A minibinder on the surface of glutamate racemase

The binder covered a mostly helical surface of glutamate racemase from Chloroflexota, where small hydrophobic patches and a stretch of loop lay among many arginines, lysines and glutamates.

The target sequence was: MSDSRPIGLLDSGVGGLSVLREVQRLLPGEAVRYVADQAHLPYGTRSVDELRALVERIVRFLIAQECKLIVIACNAANTAALHYLRAQFPDLPIVGMEPAVKPAAERTRSGVIGVLTTQTTAQGALYANIVKRFAQHVRVVTQICPELVTLVEQGAPEDASAQRTVAECLAPLQAAGADHIVLGCTHFPFLMRHMQAVLGDAVTLVDPAPAVARQVRRVLEARDALNSATRPGEALYFTSGAPEHFSRVATQLLGMPIQATLLD

The starting design, an 82-residue minibinder, was: MTKLDKFLKKNDLEAYSNEMYLILDMFIHFLKKKGIDPKKEDGDELVEVFKEMREFQDDEEAYDVFEKSLKNEEFLEILRDF

The two are predicted to dock like this:
Amino acid sequence: MSDSRPIGLLDSGVGGLSVLREVQRLLPGEAVRYVADQAHLPYGTRSVDELRALVERIVRFLIAQECKLIVIACNAANTAALHYLRAQFPDLPIVGMEPAVKPAAERTRSGVIGVLTTQTTAQGALYANIVKRFAQHVRVVTQICPELVTLVEQGAPEDASAQRTVAECLAPLQAAGADHIVLGCTHFPFLMRHMQAVLGDAVTLVDPAPAVARQVRRVLEARDALNSATRPGEALYFTSGAPEHFSRVATQLLGMPIQATLLD
Amino acid sequence: MTKLDKFLKKNDLEAYSNEMYLILDMFIHFLKKKGIDPKKEDGDELVEVFKEMREFQDDEEAYDVFEKSLKNEEFLEILRDF
Repeated sequence: MSDSRPIGLLDSGVGGLSVLREVQRLLPGEAVRYVADQAHLPYGTRSVDELRALVERIVRFLIAQECKLIVIACNAANTAALHYLRAQFPDLPIVGMEPAVKPAAERTRSGVIGVLTTQTTAQGALYANIVKRFAQHVRVVTQICPELVTLVEQGAPEDASAQRTVAECLAPLQAAGADHIVLGCTHFPFLMRHMQAVLGDAVTLVDPAPAVARQVRRVLEARDALNSATRPGEALYFTSGAPEHFSRVATQLLGMPIQATLLD
Repeated sequence: MTKLDKFLKKNDLEAYSNEMYLILDMFIHFLKKKGIDPKKEDGDELVEVFKEMREFQDDEEAYDVFEKSLKNEEFLEILRDF
């Protein structure tokens, strides 16, 4: 059967577009609805209770858009709200983010891995449980750098100031000898070129977004909820911030025209 | 906390919480497609059905954990009530 209802995605800002593009690449016939909660940036320093309230409101909007599946395309929101939202909406499939610690821990040759993330994610029980289960045999160096979220929200500029900010954020991970660095925030894949320029080829950056897109496909397949359309699905973008700003940055990050509307 | 969350915490499986939820959702829908009522099947029978679903999946460790959990009576109650 074909299900034309959209996939909903949410993030605090433009970061979740790194997940959206992987979903669109893997499932080009699916309609999507993307919400950026830019009026409440940043998420990475907010309390669990604040994040649950913000994200639940967005999930209810996406349900009203008739979304058949929702992706929490924000590591901080995932940490704070995923289990809460699943309990609140038991019939709605909700796909979340995880730190990609396990593949980094399995592949490291130096025995040191880095996790570049936000405060809320780093303090969350999910992160601790994943490190405890999968990374006992390696040294995990956690780096919290909120400045990188700001850079991506500005369009991931490649000027000297941006490169210096990226280099400063990575310096502790380099000094520790990390040979794999997990991108523990959905904003950070938009800085992979900046990071690789600092790190060279010897350090592997781990982006969890492709694996999330595969999970979306598996859940929709199991539910017989894939869209069988042969033409590209419609994408609608909403922001609680300034739509002109979101549209400009998203167009720059994705390399295609994006027009957002205001999320009331 | 859901019953699934409590089960995972009790068994020191919290690191798999996202995968277990998604696999549970997928397995329930697979059972519906096959016309199988999990309340009428024992754990060994459900393991055999799960192996059929599993042939199409690439997350080996989480699927191993799920498969082993089908032999646990508390988990079977969670599945049957899901």

The binder's second helix made most of the initial contacts. Its A15 and Y16 lay against target R133 and F134, while its L22 and M26 covered target V219. The structures and binding effects described here, however reasonable they seem, were computed and not measured. Each trial mutated the best design so far, called the template, and was compared with it.

Trial 1 combined D58Q and E61K, and predicted affinity fell sharply. Binder D58 had formed a salt bridge with target R218, and E61 another with target K102. The replacements still touched these partners but offered no negative charge, a likely cause of the loss.

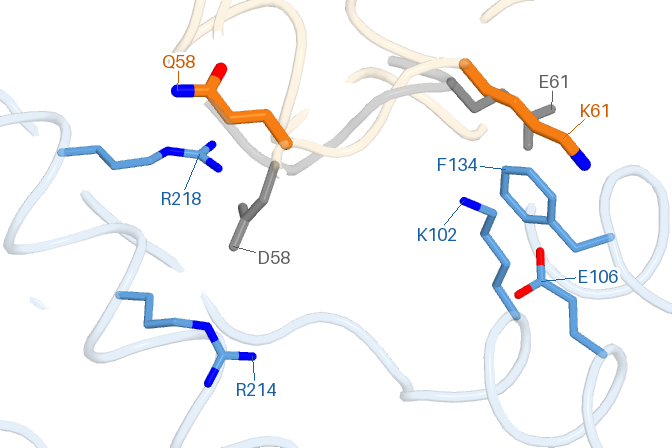
E61K and D58Q near target K102, E106 and R218, with old side chains gray, new ones orange and target residues blue. Throughout, dashed lines are the polar contacts of just the one model drawn; the text goes by what most predictions agree on, which may be fewer bonds.

Trial 2, D5Q with K33Y, gave a large predicted loss. Binder D5 had hydrogen-bonded to target H83, while K33 had paired with target D224 and bonded to the backbone of E221. The variant could not be placed reliably, so neither its contacts nor the responsible mutation could be identified.

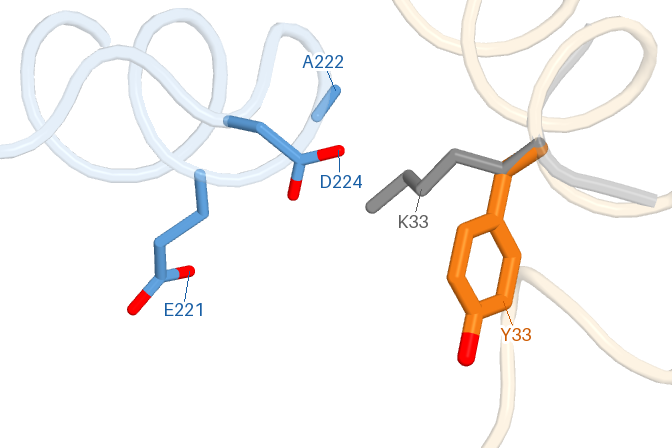
K33Y overlaid on the template's pose, beside target E221, A222 and D224.

In trial 3, V49A and E61D raised predicted affinity. Binder position 49 had no lasting contact with the target in either form. The shorter acid at 61 kept the salt bridge to target K102 and no longer lay close to target E106. Reduced repulsion may explain the gain, although an effect of V49A could not be excluded. Both mutations entered the template.

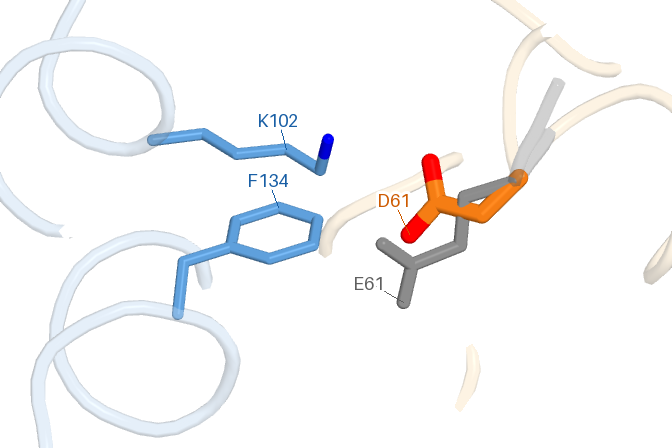
E61D with target K102 and F134.

Trial 4 made E60D, and predicted affinity stayed about level. This binder loop residue exchanged a salt bridge to target R218 for one to K102, apparently an even trade. The mutation was not kept.

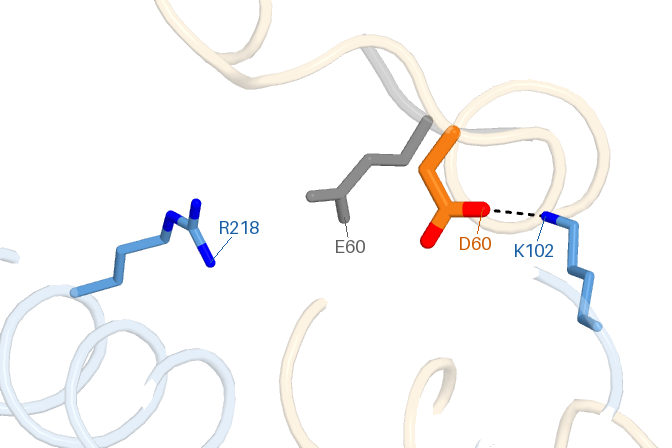
E60D with target K102 and R218.

With D12E and Y16N in trial 5, the modelled interface deteriorated severely. Binder D12 had formed a salt bridge with target K132, and the ring of Y16 had rested against target R133 and F134. A small polar asparagine would probably replace that ring poorly, but the variant had no dependable pose and the two effects could not be separated.

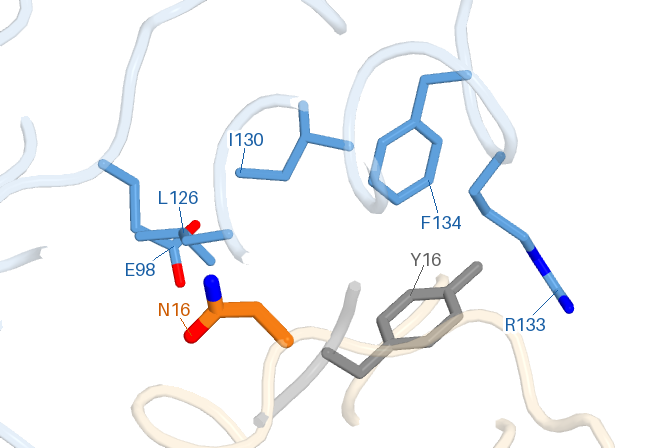
Y16N overlaid on the template's pose, among target L126, I130, R133 and F134.

Trial 6 tested H29Y alone and produced a large predicted loss. The histidine had leaned on target R223. Tyrosine kept that contact, reached target A222 and hydrogen-bonded to the R223 backbone. Elsewhere, binder K33 lost its bond to the backbone of target E221, and binder D61 came near the like charge of target E106. These changes may have contributed, but did not clearly explain so large a fall.

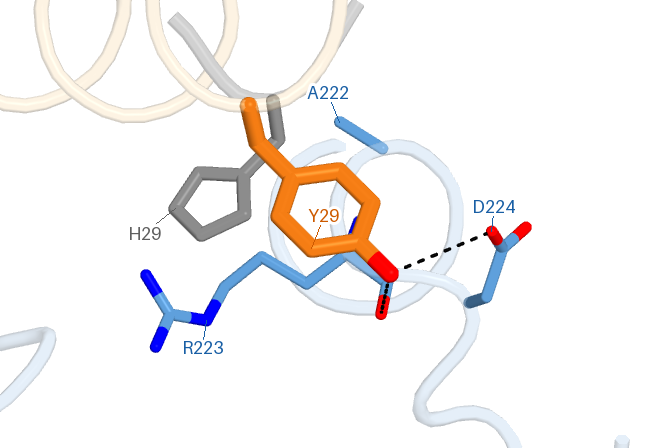
H29Y beside target A222, R223 and D224.

Trial 7 paired N18H with Y63E and left predicted affinity essentially unchanged. Histidine preserved the asparagine's contacts with target L82, R86 and E98 and added hydrogen bonds to Q215 and the G96 backbone. Binder E63 formed a salt bridge with target R218, which the tyrosine had only grazed. The new polar bonds may merely have repaid the cost of displacing water. The template was retained.

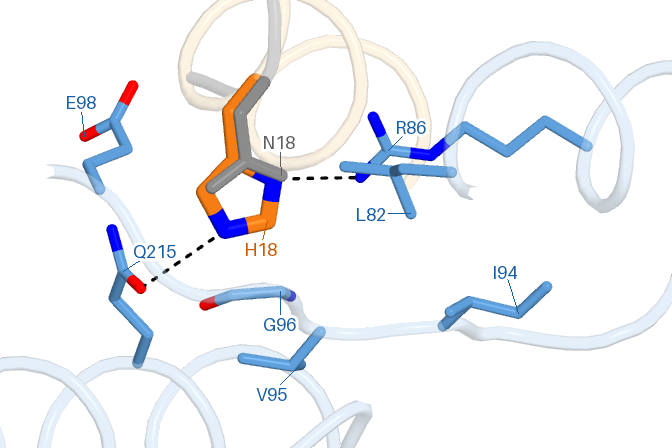
N18H among target L82, R86, G96, E98 and Q215.

Trial 8, K68E, brought a predicted gain. The lysine, in the binder's fourth helix, had lacked a steady partner, whereas glutamate formed a salt bridge with target R133. The binder also shifted: its A15 and Y16 settled against target L126, with A15 reaching A125 as well, while its T2 and D5 left target A87 and H83. The new charge pair plausibly favored this seating, and K68E was carried forward.

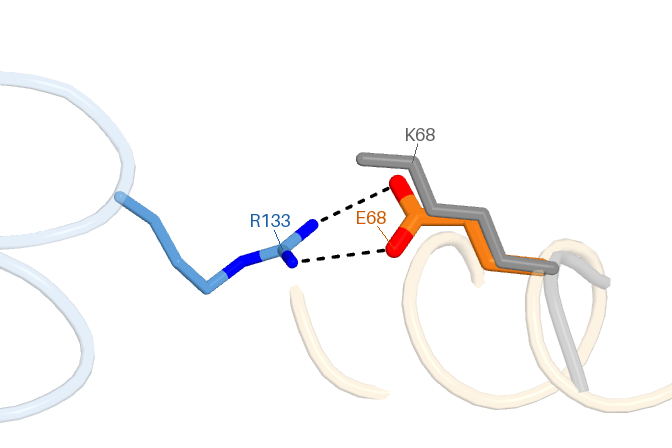
K68E and target R133, with the earlier binder overlaid on the new pose.

Predicted affinity fell in trial 9, which combined D12N and S17A. Binder S17 had hydrogen-bonded to target H83 and R86, and alanine, lacking the hydroxyl, hardly reached them. Binder N12 gained a backbone hydrogen bond to target R133, but the binder moved off target A125 and L126. The missing hydroxyl was a plausible cause, though not an isolated one.

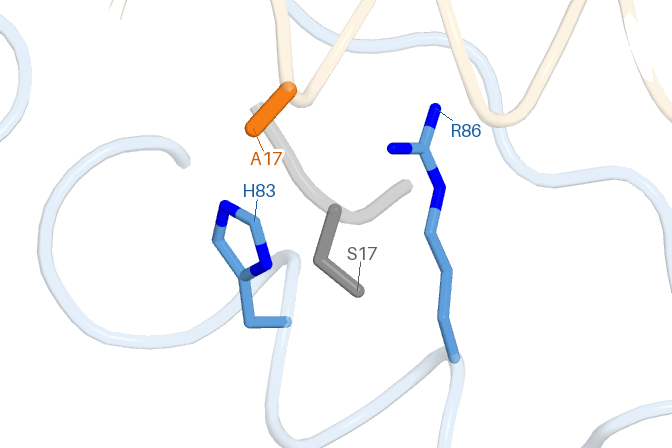
S17A beside target H83 and R86.

Trial 10, D5N with D59S, yielded neither a clear predicted gain nor a loss. Binder position 5 gave up a salt bridge to target R86, suggesting that this pair mattered little, and position 59 only brushed the target before and after. Neither mutation was adopted.

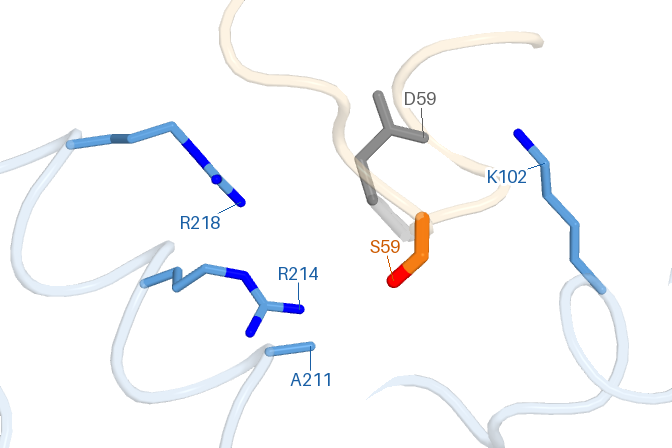
D59S near target K102, A211, R214 and R218.

Trial 11 introduced D61Y and A62D, and the modelled interface deteriorated. In the template, binder D61 now formed a salt bridge with target R133 and lay against K102 and F134. Tyrosine instead touched target Q215, in a shifted pose that abandoned A125 and L126. The new salt bridge from binder D62 to target K102 apparently could not compensate.

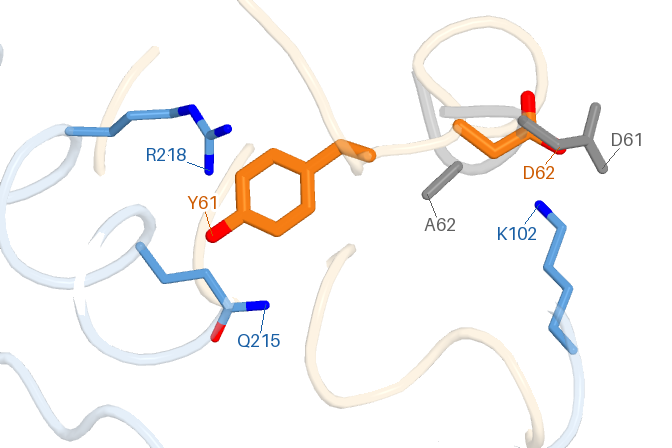
D61Y and A62D near target K102, Q215 and R218, with the earlier binder overlaid on the new pose.

Y63K, in trial 12, lowered predicted affinity. Since the shift in trial 8, this tyrosine had hydrogen-bonded to target Q215 and rested against Q215 and R218. Lysine found no stable contact, and the binder again slid off target A125 and L126. Glutamate had been tolerated here, albeit alongside N18H and in the earlier pose, so a positive charge near target R218 may have mattered as well as the missing ring.

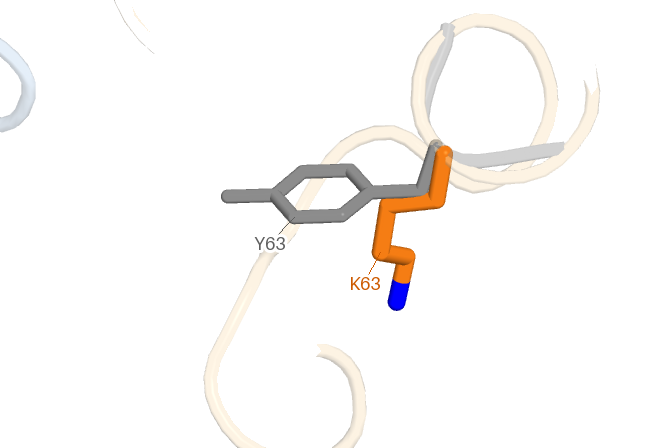
Y63K, with the earlier binder overlaid on the new pose and no target residue near enough to draw.

Trial 13 made E68A, with a predicted loss. Alanine could not maintain the salt bridge to target R133, and the binder's contacts with target A125 and L126 disappeared as the pose changed. Since both lysine and alanine fared worse than glutamate, the benefit of K68E probably came from adding an acid and not simply from removing a base.

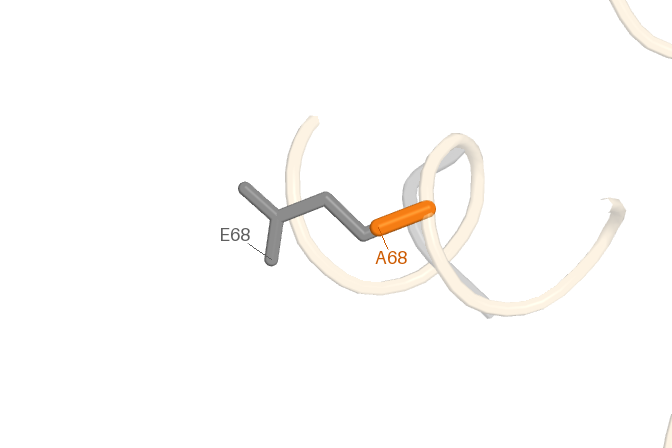
E68A, with the earlier binder overlaid on the new pose and no target residue within drawing range.

In trial 14, S17D and Y21E sent predicted affinity steeply down. Aspartate kept the serine's hydrogen bond to target H83 but lost that to R86. Glutamate replaced the tyrosine's packing against target R86 with a salt bridge, and binder A15 lost touch with target A125 and L126. This arginine seemed better served by a hydroxyl and an aromatic ring than by two acids.

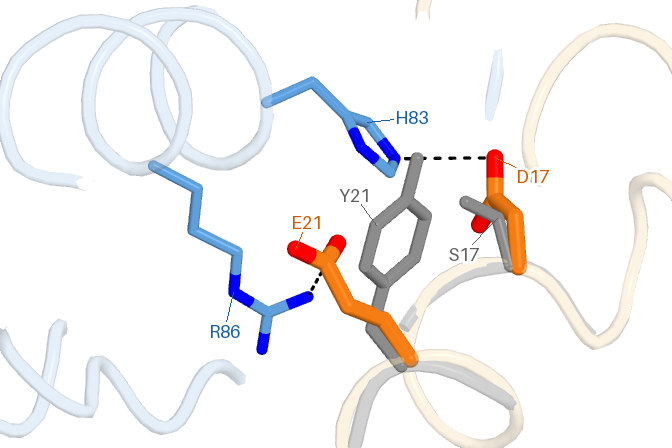
S17D and Y21E near target H83 and R86, with the earlier binder overlaid on the new pose.

Trial 15 combined N18D with H29V, and the modelled interface deteriorated badly. Binder N18 had hydrogen-bonded to the backbone of target I94. Aspartate, which lacks the amide's donor group, lost that bond and paired with target R86. Valine touched target R223, where histidine had skimmed A222, and the binder moved off A125 and L126. The lost backbone bond offered one explanation, but H29V may have shared the responsibility.

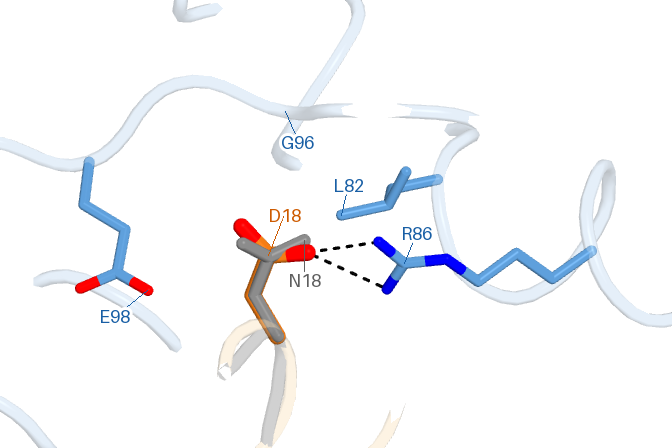
N18D among target L82, R86, G96 and E98, with the earlier binder overlaid on the new pose.

With E19D and M26I in trial 16, the modelled interface improved. Isoleucine kept the methionine's contacts with target R218 and V219 but not A222. Binder position 19 lost a hydrogen bond to target Q215 and came close to the like charge of E98. Elsewhere, binder D59 gained contact with target A211, while binder K33 lost its salt bridge to target D224. These contacts did not explain the gain. Both mutations joined the template.

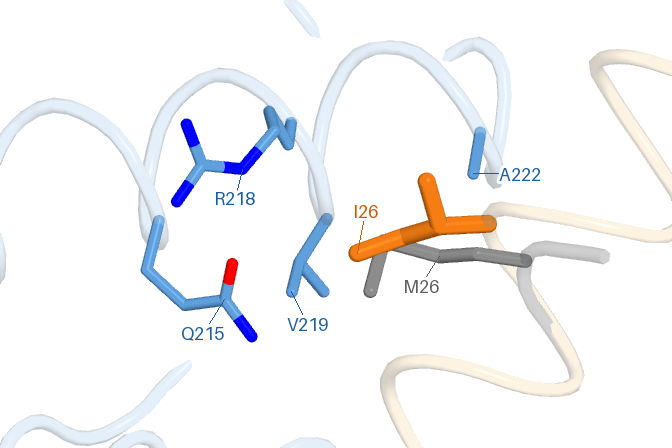
M26I beside target Q215, R218, V219 and A222.

Trial 17, N18E with D59Q, caused a large predicted loss. The longer glutamate bonded to target H83 but gave up the backbone of I94, and neighboring binder S17 lost its bond to target R86. Binder D59 had by now formed salt bridges with target R107 and R214, whereas neutral glutamine kept only the contact with P103. Either disruption could have been costly.

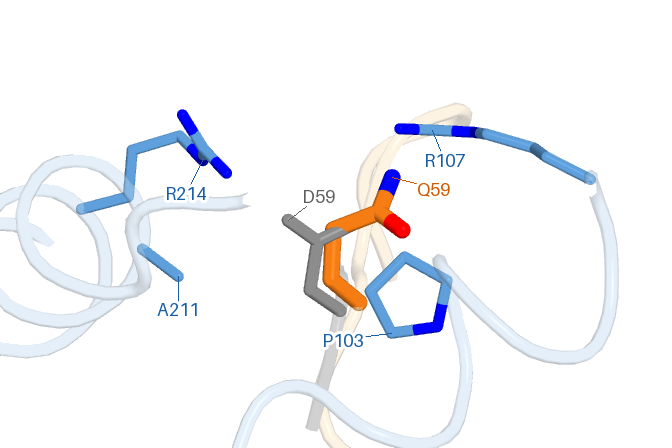
D59Q near target P103, R107, A211 and R214.

The best design was the template from trial 16, carrying E19D, M26I, V49A, E61D and K68E. Its predicted affinity was far above that of the start, and its interface was modelled with confidence.

Its sequence was: MTKLDKFLKKNDLEAYSNDMYLILDIFIHFLKKKGIDPKKEDGDELVEAFKEMREFQDDEDAYDVFEESLKNEEFLEILRDF

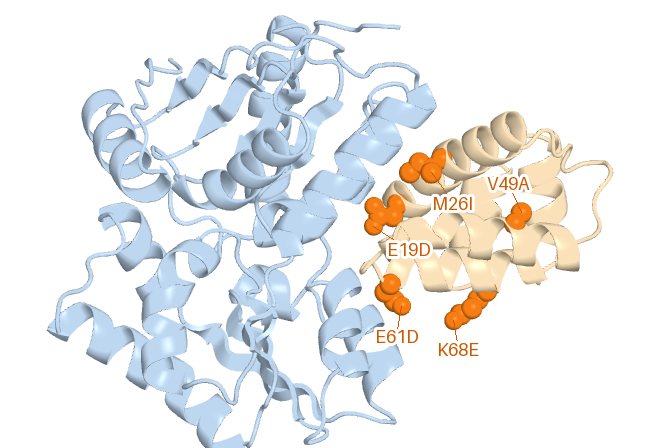
The final complex, with the target pale blue, the binder pale orange and the mutated side chains as orange spheres.

The predictions favored a binder with two complementary parts. One was an acidic loop and fourth helix facing the target's basic residues. Binder E68, the best-supported choice, joined D61 in pairing with target R133. Binder D58 and D64 paired with target K102, D59 with target R107 and R214, and E60 with target R218. Among these acids, binder Y63 supplied a ring and hydroxyl for target Q215.

The other part, the second helix, relied mainly on shape and neutral hydrogen bonding. Small A15 and aromatic Y16 covered target L126, and aliphatic L22 and I26 covered target V219. The S17 hydroxyl and Y21 ring met target R86, and the N18 amide reached the backbone of target I94. Single mutations argued against tyrosine at binder position 29, lysine at 63, and lysine or alanine at 68. Paired mutations argued, less certainly, against a small polar residue at 16, removal of the acid at 61, and acids at 17, 18 or 21, even where these formed a new salt bridge.